# Fitting a nanobody to a helical face of the DNA starvation/stationary phase protection protein

This site poses a problem of mixed chemistry. Its helices and neighbouring loops set leucine and methionine among polar, acidic and basic side chains, so a binder must cover nonpolar surface while finding partners for the polar groups it buries. The target is the DNA starvation/stationary phase protection protein from the Terrabacteria group, and the binder is a nanobody (VHH).

Target sequence: MKQTELMNKYVADLAVLNVKFHNLHWNVVGENFETVHVYIEKLYDDLFLKFDEVAERIKMLGEFPKASLASYLELTTIEELDNKDYAIEETFKILQVELKTLKQMAHDIRLLADDNDDFVTVALMEDHIGAYDKEIWFIKQTLK

Starting nanobody: EVQLVESGGGLVQAGGSLRLSCVASGINSSIGNMAWYRQPPGNERDWVATIYSRGTIYADSVKGRFTVSRDNAKNTLYLQMNSLEPEDTATYYCWDYSGGIWGQGTLVTVSS

All structures and binding outcomes here are computed, and none is measured. Numbering is sequential along each chain and follows no antibody scheme. Every replacement is made in the nanobody, on the best design so far, called the template.

## 1. Asn33→Pro

With Asn33→Pro, predicted binding improves. In CDR1, Asn33 rests on target Thr101 and hydrogen-bonds to it. Proline gives up that bond but lies across target Lys100, Thr101 and Gln104, while binder Ser98 gains a hydrogen bond to that lysine. The compact ring probably fits the helix better and may stiffen its own loop. This design becomes the template.

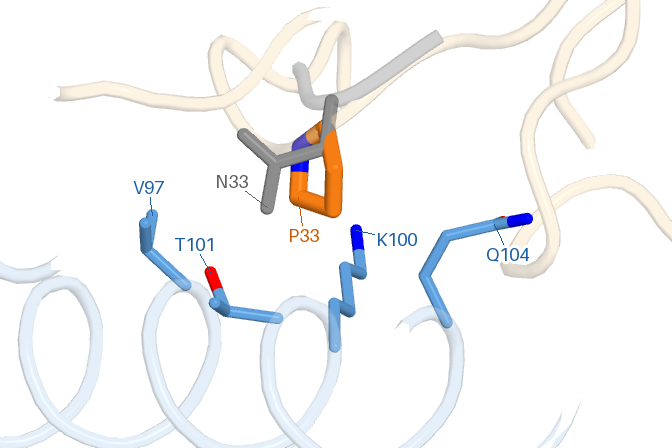
Asn33→Pro beside target Val97, Lys100, Thr101 and Gln104, with the old side chain gray, the new one orange and target residues blue. Dashes in these pictures mark polar contacts in a single prediction; the text follows the consensus of the predictions, so the two can differ.

## 2. Ile57→Glu, Tyr58→Arg, Ser98→Gln

The predicted outcome of Ile57→Glu, Tyr58→Arg and Ser98→Gln for engagement of the target is a large loss. In the template's CDR2, Ile57 meets target Met1 and Lys9, and Tyr58 grazes that methionine. In CDR3, Ser98 bonds to target Lys100. The variant has no reliable placement. Charging the nonpolar contact at 57 may be costly, but the three effects cannot be separated.

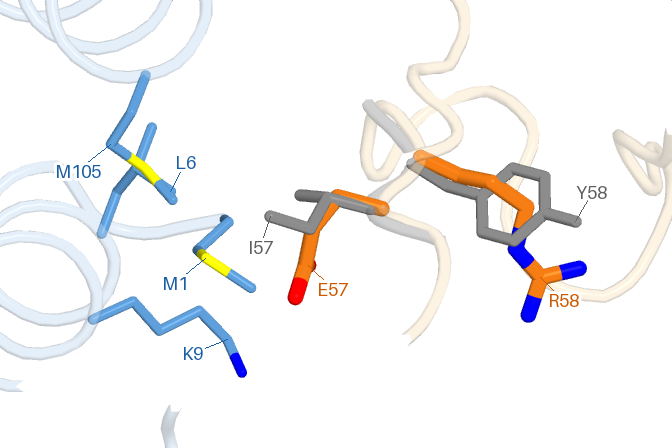
Ile57→Glu and Tyr58→Arg, overlaid on the template pose near target Met1, Leu6, Lys9 and Met105.

## 3. Tyr52→Ser

The modelled grip of the Tyr52→Ser variant loosens sharply. Tyr52, in CDR2, nestles against target Thr77, Thr101, Gln104 and Met105 and hydrogen-bonds to Asp108. With serine, no convincing complex forms. It keeps a hydroxyl but is presumably too short to fill the space or reach the carboxylate.

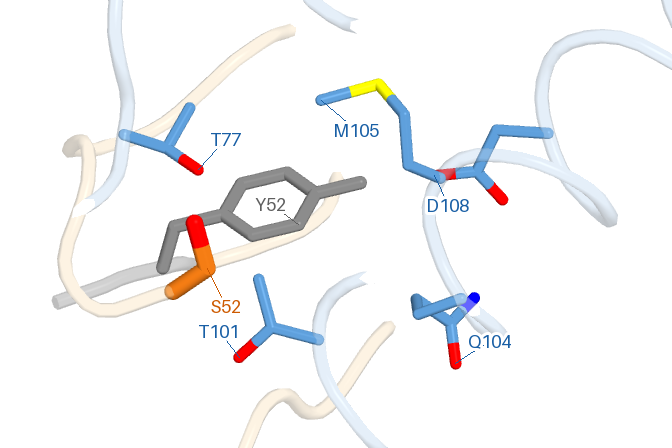
Tyr52→Ser, overlaid on the template pose among target Thr77, Thr101, Gln104, Met105 and Asp108.

## 4. Thr50→His, Tyr52→Asn

With Thr50→His and Tyr52→Asn, computed binding weakens greatly. Both original CDR2 residues touch target Gln104 and hydrogen-bond to Asp108. The newcomers can also donate hydrogen bonds, yet their placement is uncertain. Polarity alone seems insufficient: histidine may crowd the threonine's space, and asparagine lacks the ring's surface.

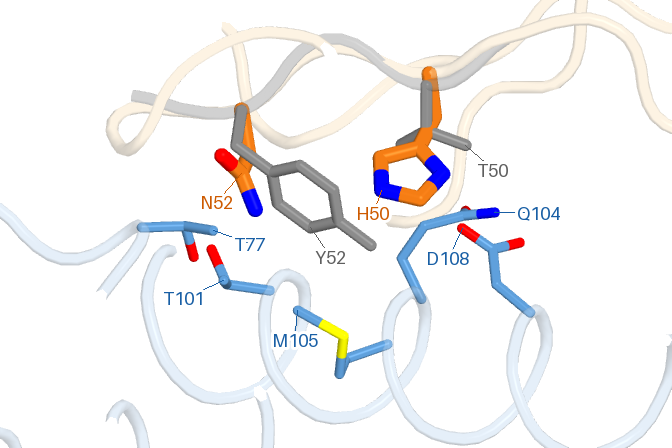
Thr50→His and Tyr52→Asn, overlaid on the template pose near target Gln104, Met105 and Asp108.

## 5. Pro33→Tyr, Tyr52→Asp, Arg54→Asn

For Pro33→Tyr, Tyr52→Asp and Arg54→Asn, the expected outcome is a steep loss of engagement. Besides the packing of Pro33 and Tyr52, the template has CDR2 Arg54 lying along target Thr77, Ile78 and Glu79 and bonding to the backbone of Leu73, Thr76 and Thr77. No dependable pose emerges. Aspartate at 52 could repel target Asp108, though any of the three changes may contribute.

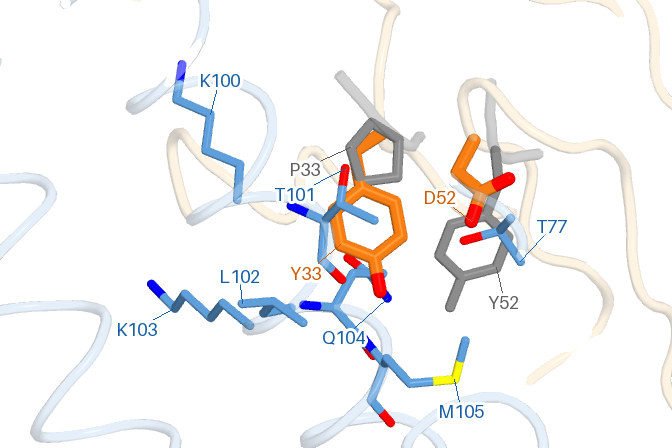
Pro33→Tyr and Tyr52→Asp, overlaid on the template pose near target Thr77, Lys100, Thr101 and Gln104.

## 6. Met34→Ile, Ser53→Arg

The predicted grip of the Met34→Ile, Ser53→Arg variant tightens greatly. In CDR2, Ser53 only brushes target Thr77 and Glu79, whereas arginine settles against Glu79, plausibly helped by its reach and opposite charge. CDR1 position 34 makes no lasting target contact before or after, but could act through the fold, so neither replacement earns sole credit.

Binder Ser30 gains a backbone hydrogen bond to target Lys100, and Tyr52 gains a bond to the backbone of target Met105. Framework Trp47 takes over from Tyr37 against target Leu111. Tyr37 also loses its bond to target His107, and Pro33 leaves target Lys100. Both replacements carry forward.

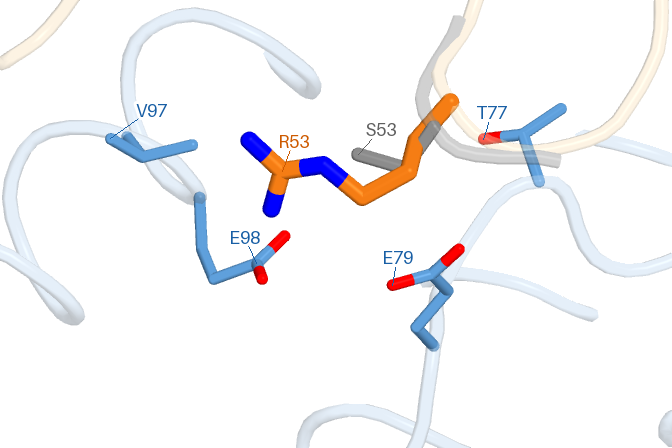
Ser53→Arg beside target Thr77, Glu79, Val97 and Glu98.

## 7. Ser30→Lys, Tyr97→Glu

With Ser30→Lys and Tyr97→Glu, modelled binding weakens severely. CDR1 Ser30 hydrogen-bonds to target Gln96 and, through its backbone, Lys100. CDR3 Tyr97 covers target Lys103, Gln104 and His107. The variant cannot be placed with confidence. Lost aromatic packing is one possible cause, and a new positive charge near target Lys100 is another.

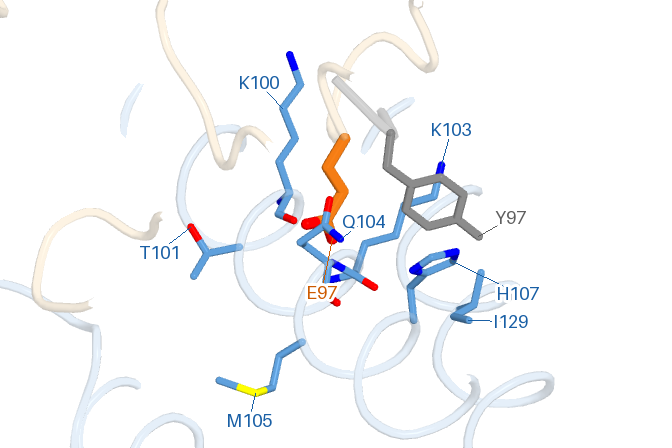
Tyr97→Glu, overlaid on the template pose near target Lys103, Gln104 and His107.

## 8. Ser30→Asn, Pro33→Asp, Tyr52→Ser

The computed outcome of Ser30→Asn, Pro33→Asp and Tyr52→Ser is a large loss of engagement. The design alters the serine beside target Gln96 and removes both rings resting on target Thr101, leaving no trustworthy pose. Tyr52→Ser is already damaging alone in design 3, so little can be concluded about the CDR1 changes.

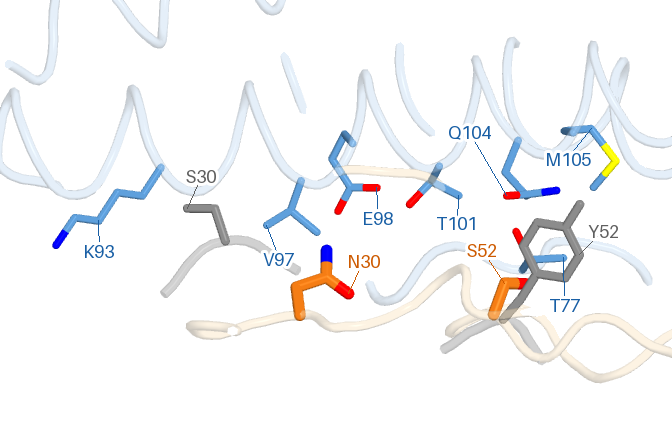
Tyr52→Ser and Ser30→Asn, overlaid on the template pose near target Lys93, Val97, Thr101 and Gln104.

## 9. Arg53→Asn, Arg54→Lys, Ile57→Arg

The grip of the Arg53→Asn, Arg54→Lys, Ile57→Arg variant is predicted to loosen drastically. The template's two arginines engage the target loop around Glu79, while Ile57 sits against target Met1, Leu6 and Asp108. The new contacts are unresolved. Removing the charge at 53 or forcing one into the partly nonpolar seat at 57 could each be responsible.

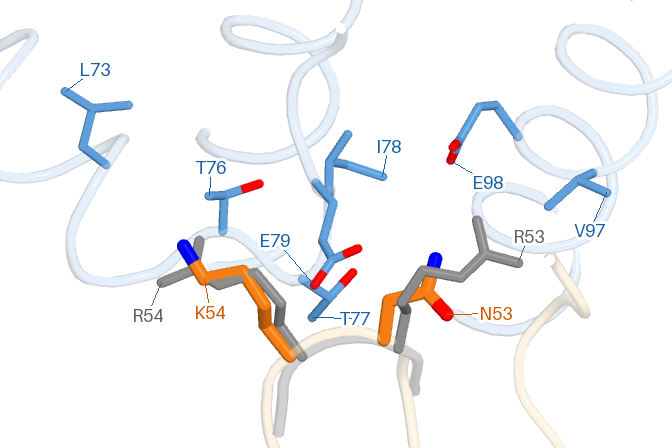
Arg53→Asn and Arg54→Lys beside target Leu73, Thr76, Thr77, Glu79 and Glu98.

## 10. Tyr52→Ser

With Tyr52→Ser, now on the template carrying Ile34 and Arg53, predicted binding again weakens greatly. Here the tyrosine bonds to both target Asp108 and the Met105 backbone, and the serine variant finds no settled position. The gains of design 6 apparently cannot compensate for losing this side chain.

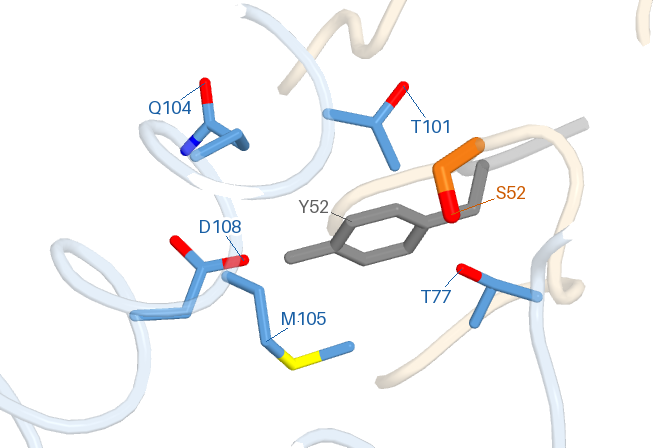
Tyr52→Ser, overlaid on the template pose beside target Thr77, Thr101, Gln104, Met105 and Asp108.

## 11. Ser29→Gly, Tyr52→Trp, Ile57→Val

The modelled outcome of Ser29→Gly, Tyr52→Trp and Ile57→Val is a heavy loss of engagement. CDR1 Ser29 merely skims target Lys93, whereas Tyr52 and Ile57 both adjoin target Asp108. No clear pose results. Tryptophan is aromatic but bulkier and lacks the hydroxyl, which may explain the loss, though a shorter valine or a more flexible loop could contribute.

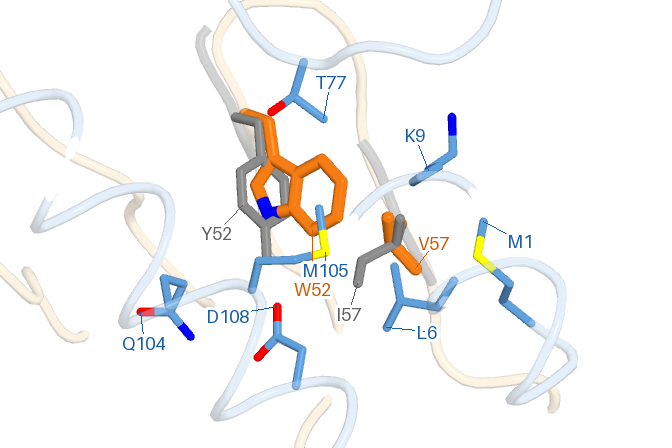
Tyr52→Trp and Ile57→Val, overlaid on the template pose near target Met1, Leu6, Met105 and Asp108.

## 12. Thr50→Tyr, Tyr52→Ile, Tyr97→His

The computed grip of the Thr50→Tyr, Tyr52→Ile, Tyr97→His variant loosens greatly, and the nanobody docks differently. All three original residues touch target Gln104. Now Tyr50 meets target Leu6, Lys9 and Met105 while still bonding to Asp108, and Ile52 moves to target Leu75. His97 lies on target Ile78 and Thr101 and bonds to Glu98. These new contacts seem a poor substitute for the original arrangement along the helix.

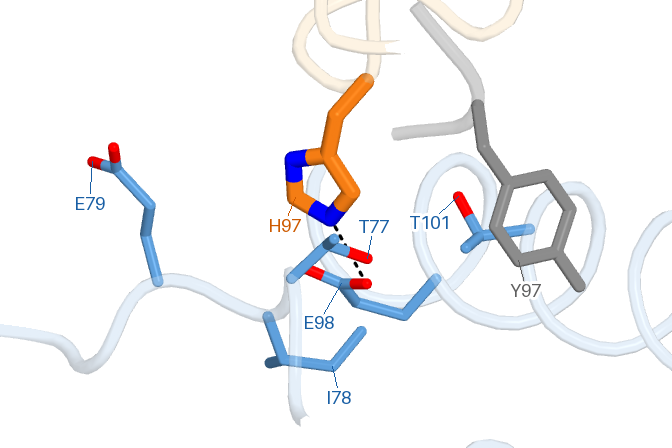
Tyr97→His near target Ile78, Glu98 and Thr101, with the old binder overlaid on the new pose.

## 13. Tyr58→Leu

With Tyr58→Leu, predicted binding holds about steady. Tyr58 shares a backbone-to-backbone hydrogen bond with target Met1, which leucine only grazes. Neither that bond nor the ring appears essential. The template keeps Tyr58.

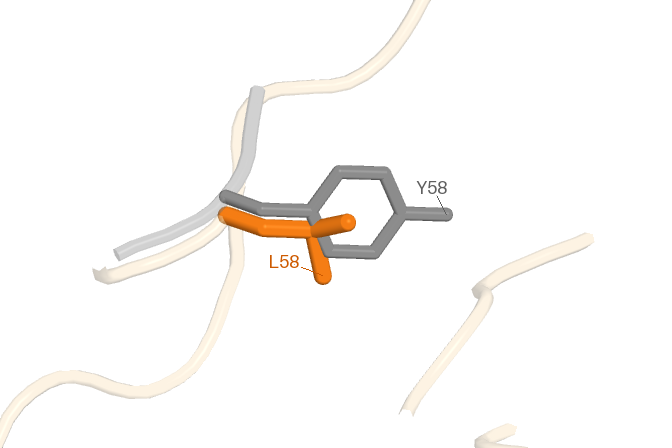
Tyr58→Leu, with no target residue close enough to be drawn.

## 14. Ser30→Asp, Thr50→Glu, Ser98→Lys

The expected outcome of Ser30→Asp, Thr50→Glu and Ser98→Lys is a large loss of engagement. In the template, Ser30 bonds to target Gln96, Thr50 bonds to target Asp108, and Ser98 leans on target Lys100. The variant lacks a credible pose. Repulsion is a reasonable inference, since Glu50 and Lys98 would each face a like charge.

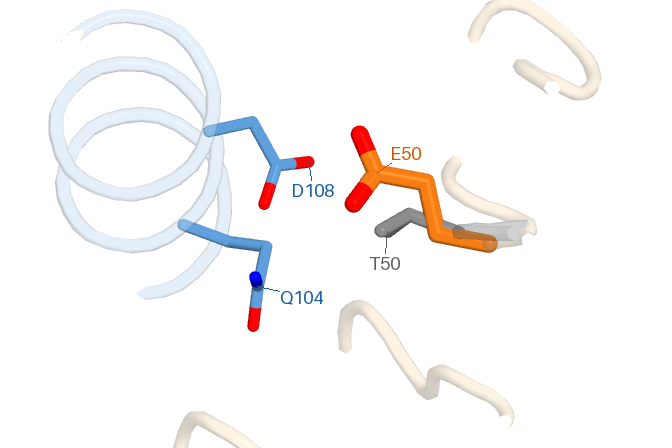
Thr50→Glu, overlaid on the template pose beside target Gln104 and Asp108.

## 15. Gly32→Asn, Arg54→Lys, Ser98→Asp

The modelled grip of the Gly32→Asn, Arg54→Lys, Ser98→Asp variant tightens. Asp98 keeps the serine's contact with target Lys100 and adds salt bridges to it and Lys103, despite approaching the like charge of target Asp133. Lys54 still touches target Thr77 and Glu79 but gives up Ile78 and the bonds to the target backbone. In CDR1, Asn32 brushes target Val97 as well as the Lys100 that glycine skims, and Ser30 loses its backbone bond to that lysine.

The salt bridges are the likeliest source of the gain, although no design isolates them. All three replacements enter the template.

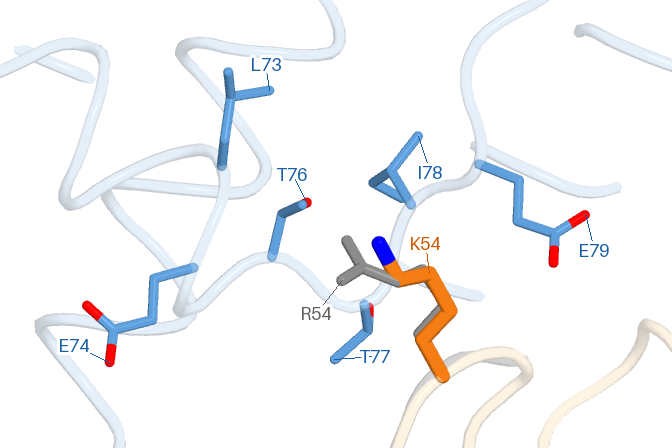
Arg54→Lys beside target Leu73, Thr76, Thr77, Ile78 and Glu79.

## 16. Tyr52→His

With Tyr52→His, computed binding weakens greatly. Histidine retains only target Thr77, losing the packing and hydrogen bonds along the helix from Thr101 to Asp108. Binder Ile57 also leaves target Asp108, and new bonds from framework Tyr37 to target Gln104 and His107 do not make up the difference. The smaller ring probably cannot span loop and helix as tyrosine does.

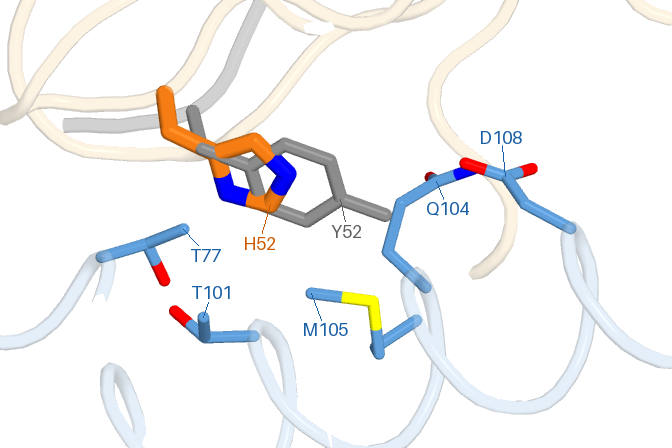
Tyr52→His among target Thr77, Thr101, Gln104, Met105 and Asp108.

## 17. Asn28→Ser, Lys54→Arg

The predicted outcome of Asn28→Ser and Lys54→Arg is essentially no change in engagement. CDR1 position 28 has no persistent target contact either way. Arg54 regains hydrogen bonds to the backbone of target Leu73 and Thr76, and binder Arg53 adds one to target Thr101. These bring no evident benefit, perhaps because they merely replace bonds to water. The template is unchanged.

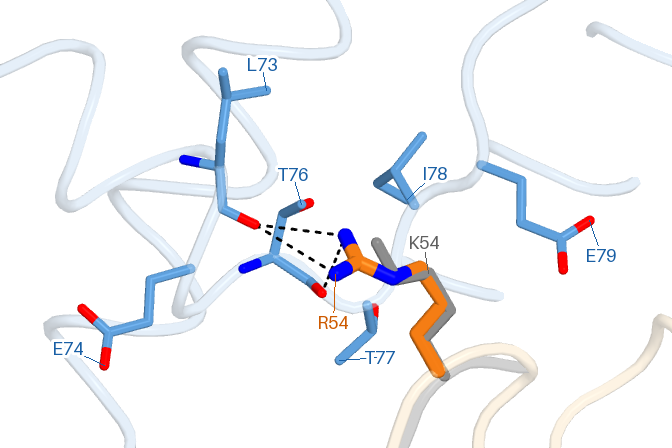
Lys54→Arg beside target Leu73, Thr76, Thr77 and Glu79.

## 18. Ile57→Phe

The grip of the Ile57→Phe variant is predicted to loosen. Phenylalanine keeps target Met1, Leu6 and Lys9 but trades Asp108 for Thr77. Framework Tyr37 and Trp47 gain contact with target His107 and Leu112, respectively, while Arg53 leaves target Glu79 and Tyr97 leaves target Gln104. The larger ring may nudge the whole interface out of register. The template keeps Ile57.

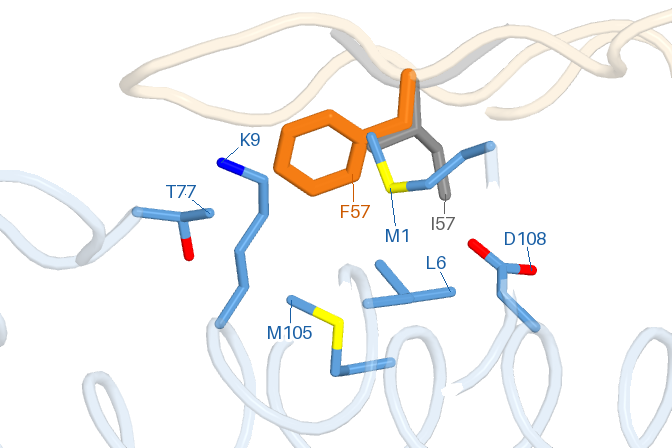
Ile57→Phe beside target Met1, Leu6, Lys9, Thr77 and Asp108.

## The resulting nanobody

Design 15 is the best overall, with far better predicted binding than the start and a confidently modelled interface. It carries Gly32→Asn, Asn33→Pro, Met34→Ile, Ser53→Arg, Arg54→Lys and Ser98→Asp.

Final sequence: EVQLVESGGGLVQAGGSLRLSCVASGINSSINPIAWYRQPPGNERDWVATIYRKGTIYADSVKGRFTVSRDNAKNTLYLQMNSLEPEDTATYYCWDYDGGIWGQGTLVTVSS

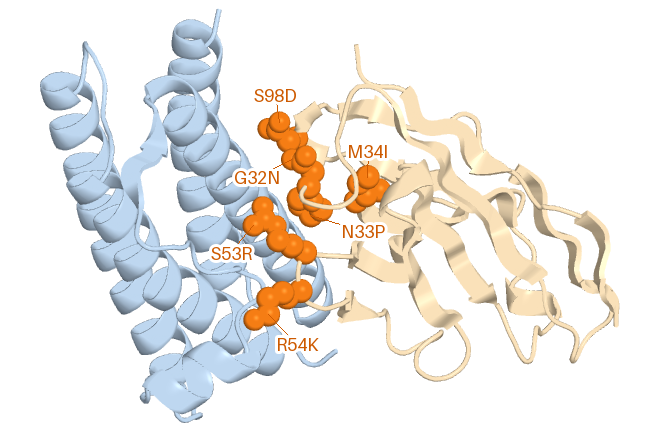
The whole final complex, with the target pale blue, the binder pale orange and side chains that differ from the start as orange spheres.

## What this target wants

Above all, the predictions favor tyrosine at binder position 52, where it spans target Thr77 and the helix and hydrogen-bonds to Asp108. Serine and histidine are each very costly alone, and no combination lacking this tyrosine fares well. Around it, single replacements support compact proline at 33 and isoleucine over phenylalanine at 57. A small hydrogen-bond donor, threonine, at 50 and a tyrosine ring at 97 also look useful, though both are changed only alongside other positions.

Complementary charge appears to help around this core. In the final model, binder Arg53 lies against target Glu79 and forms a salt bridge with Glu98, while binder Asp98 pairs with target Lys100 and Lys103. Each tolerates a nearby like charge, target Lys20 and Asp133 respectively, and each arrives with other replacements. Position 54 seems to accept lysine or arginine, and 58 tyrosine or leucine.

The predictions argue against resizing Tyr52 or enlarging Ile57. Less certainly, they disfavor charge at 57, acids at 50, 52 or 97, and lysine at 30 or 98, where it would approach the target's own lysines.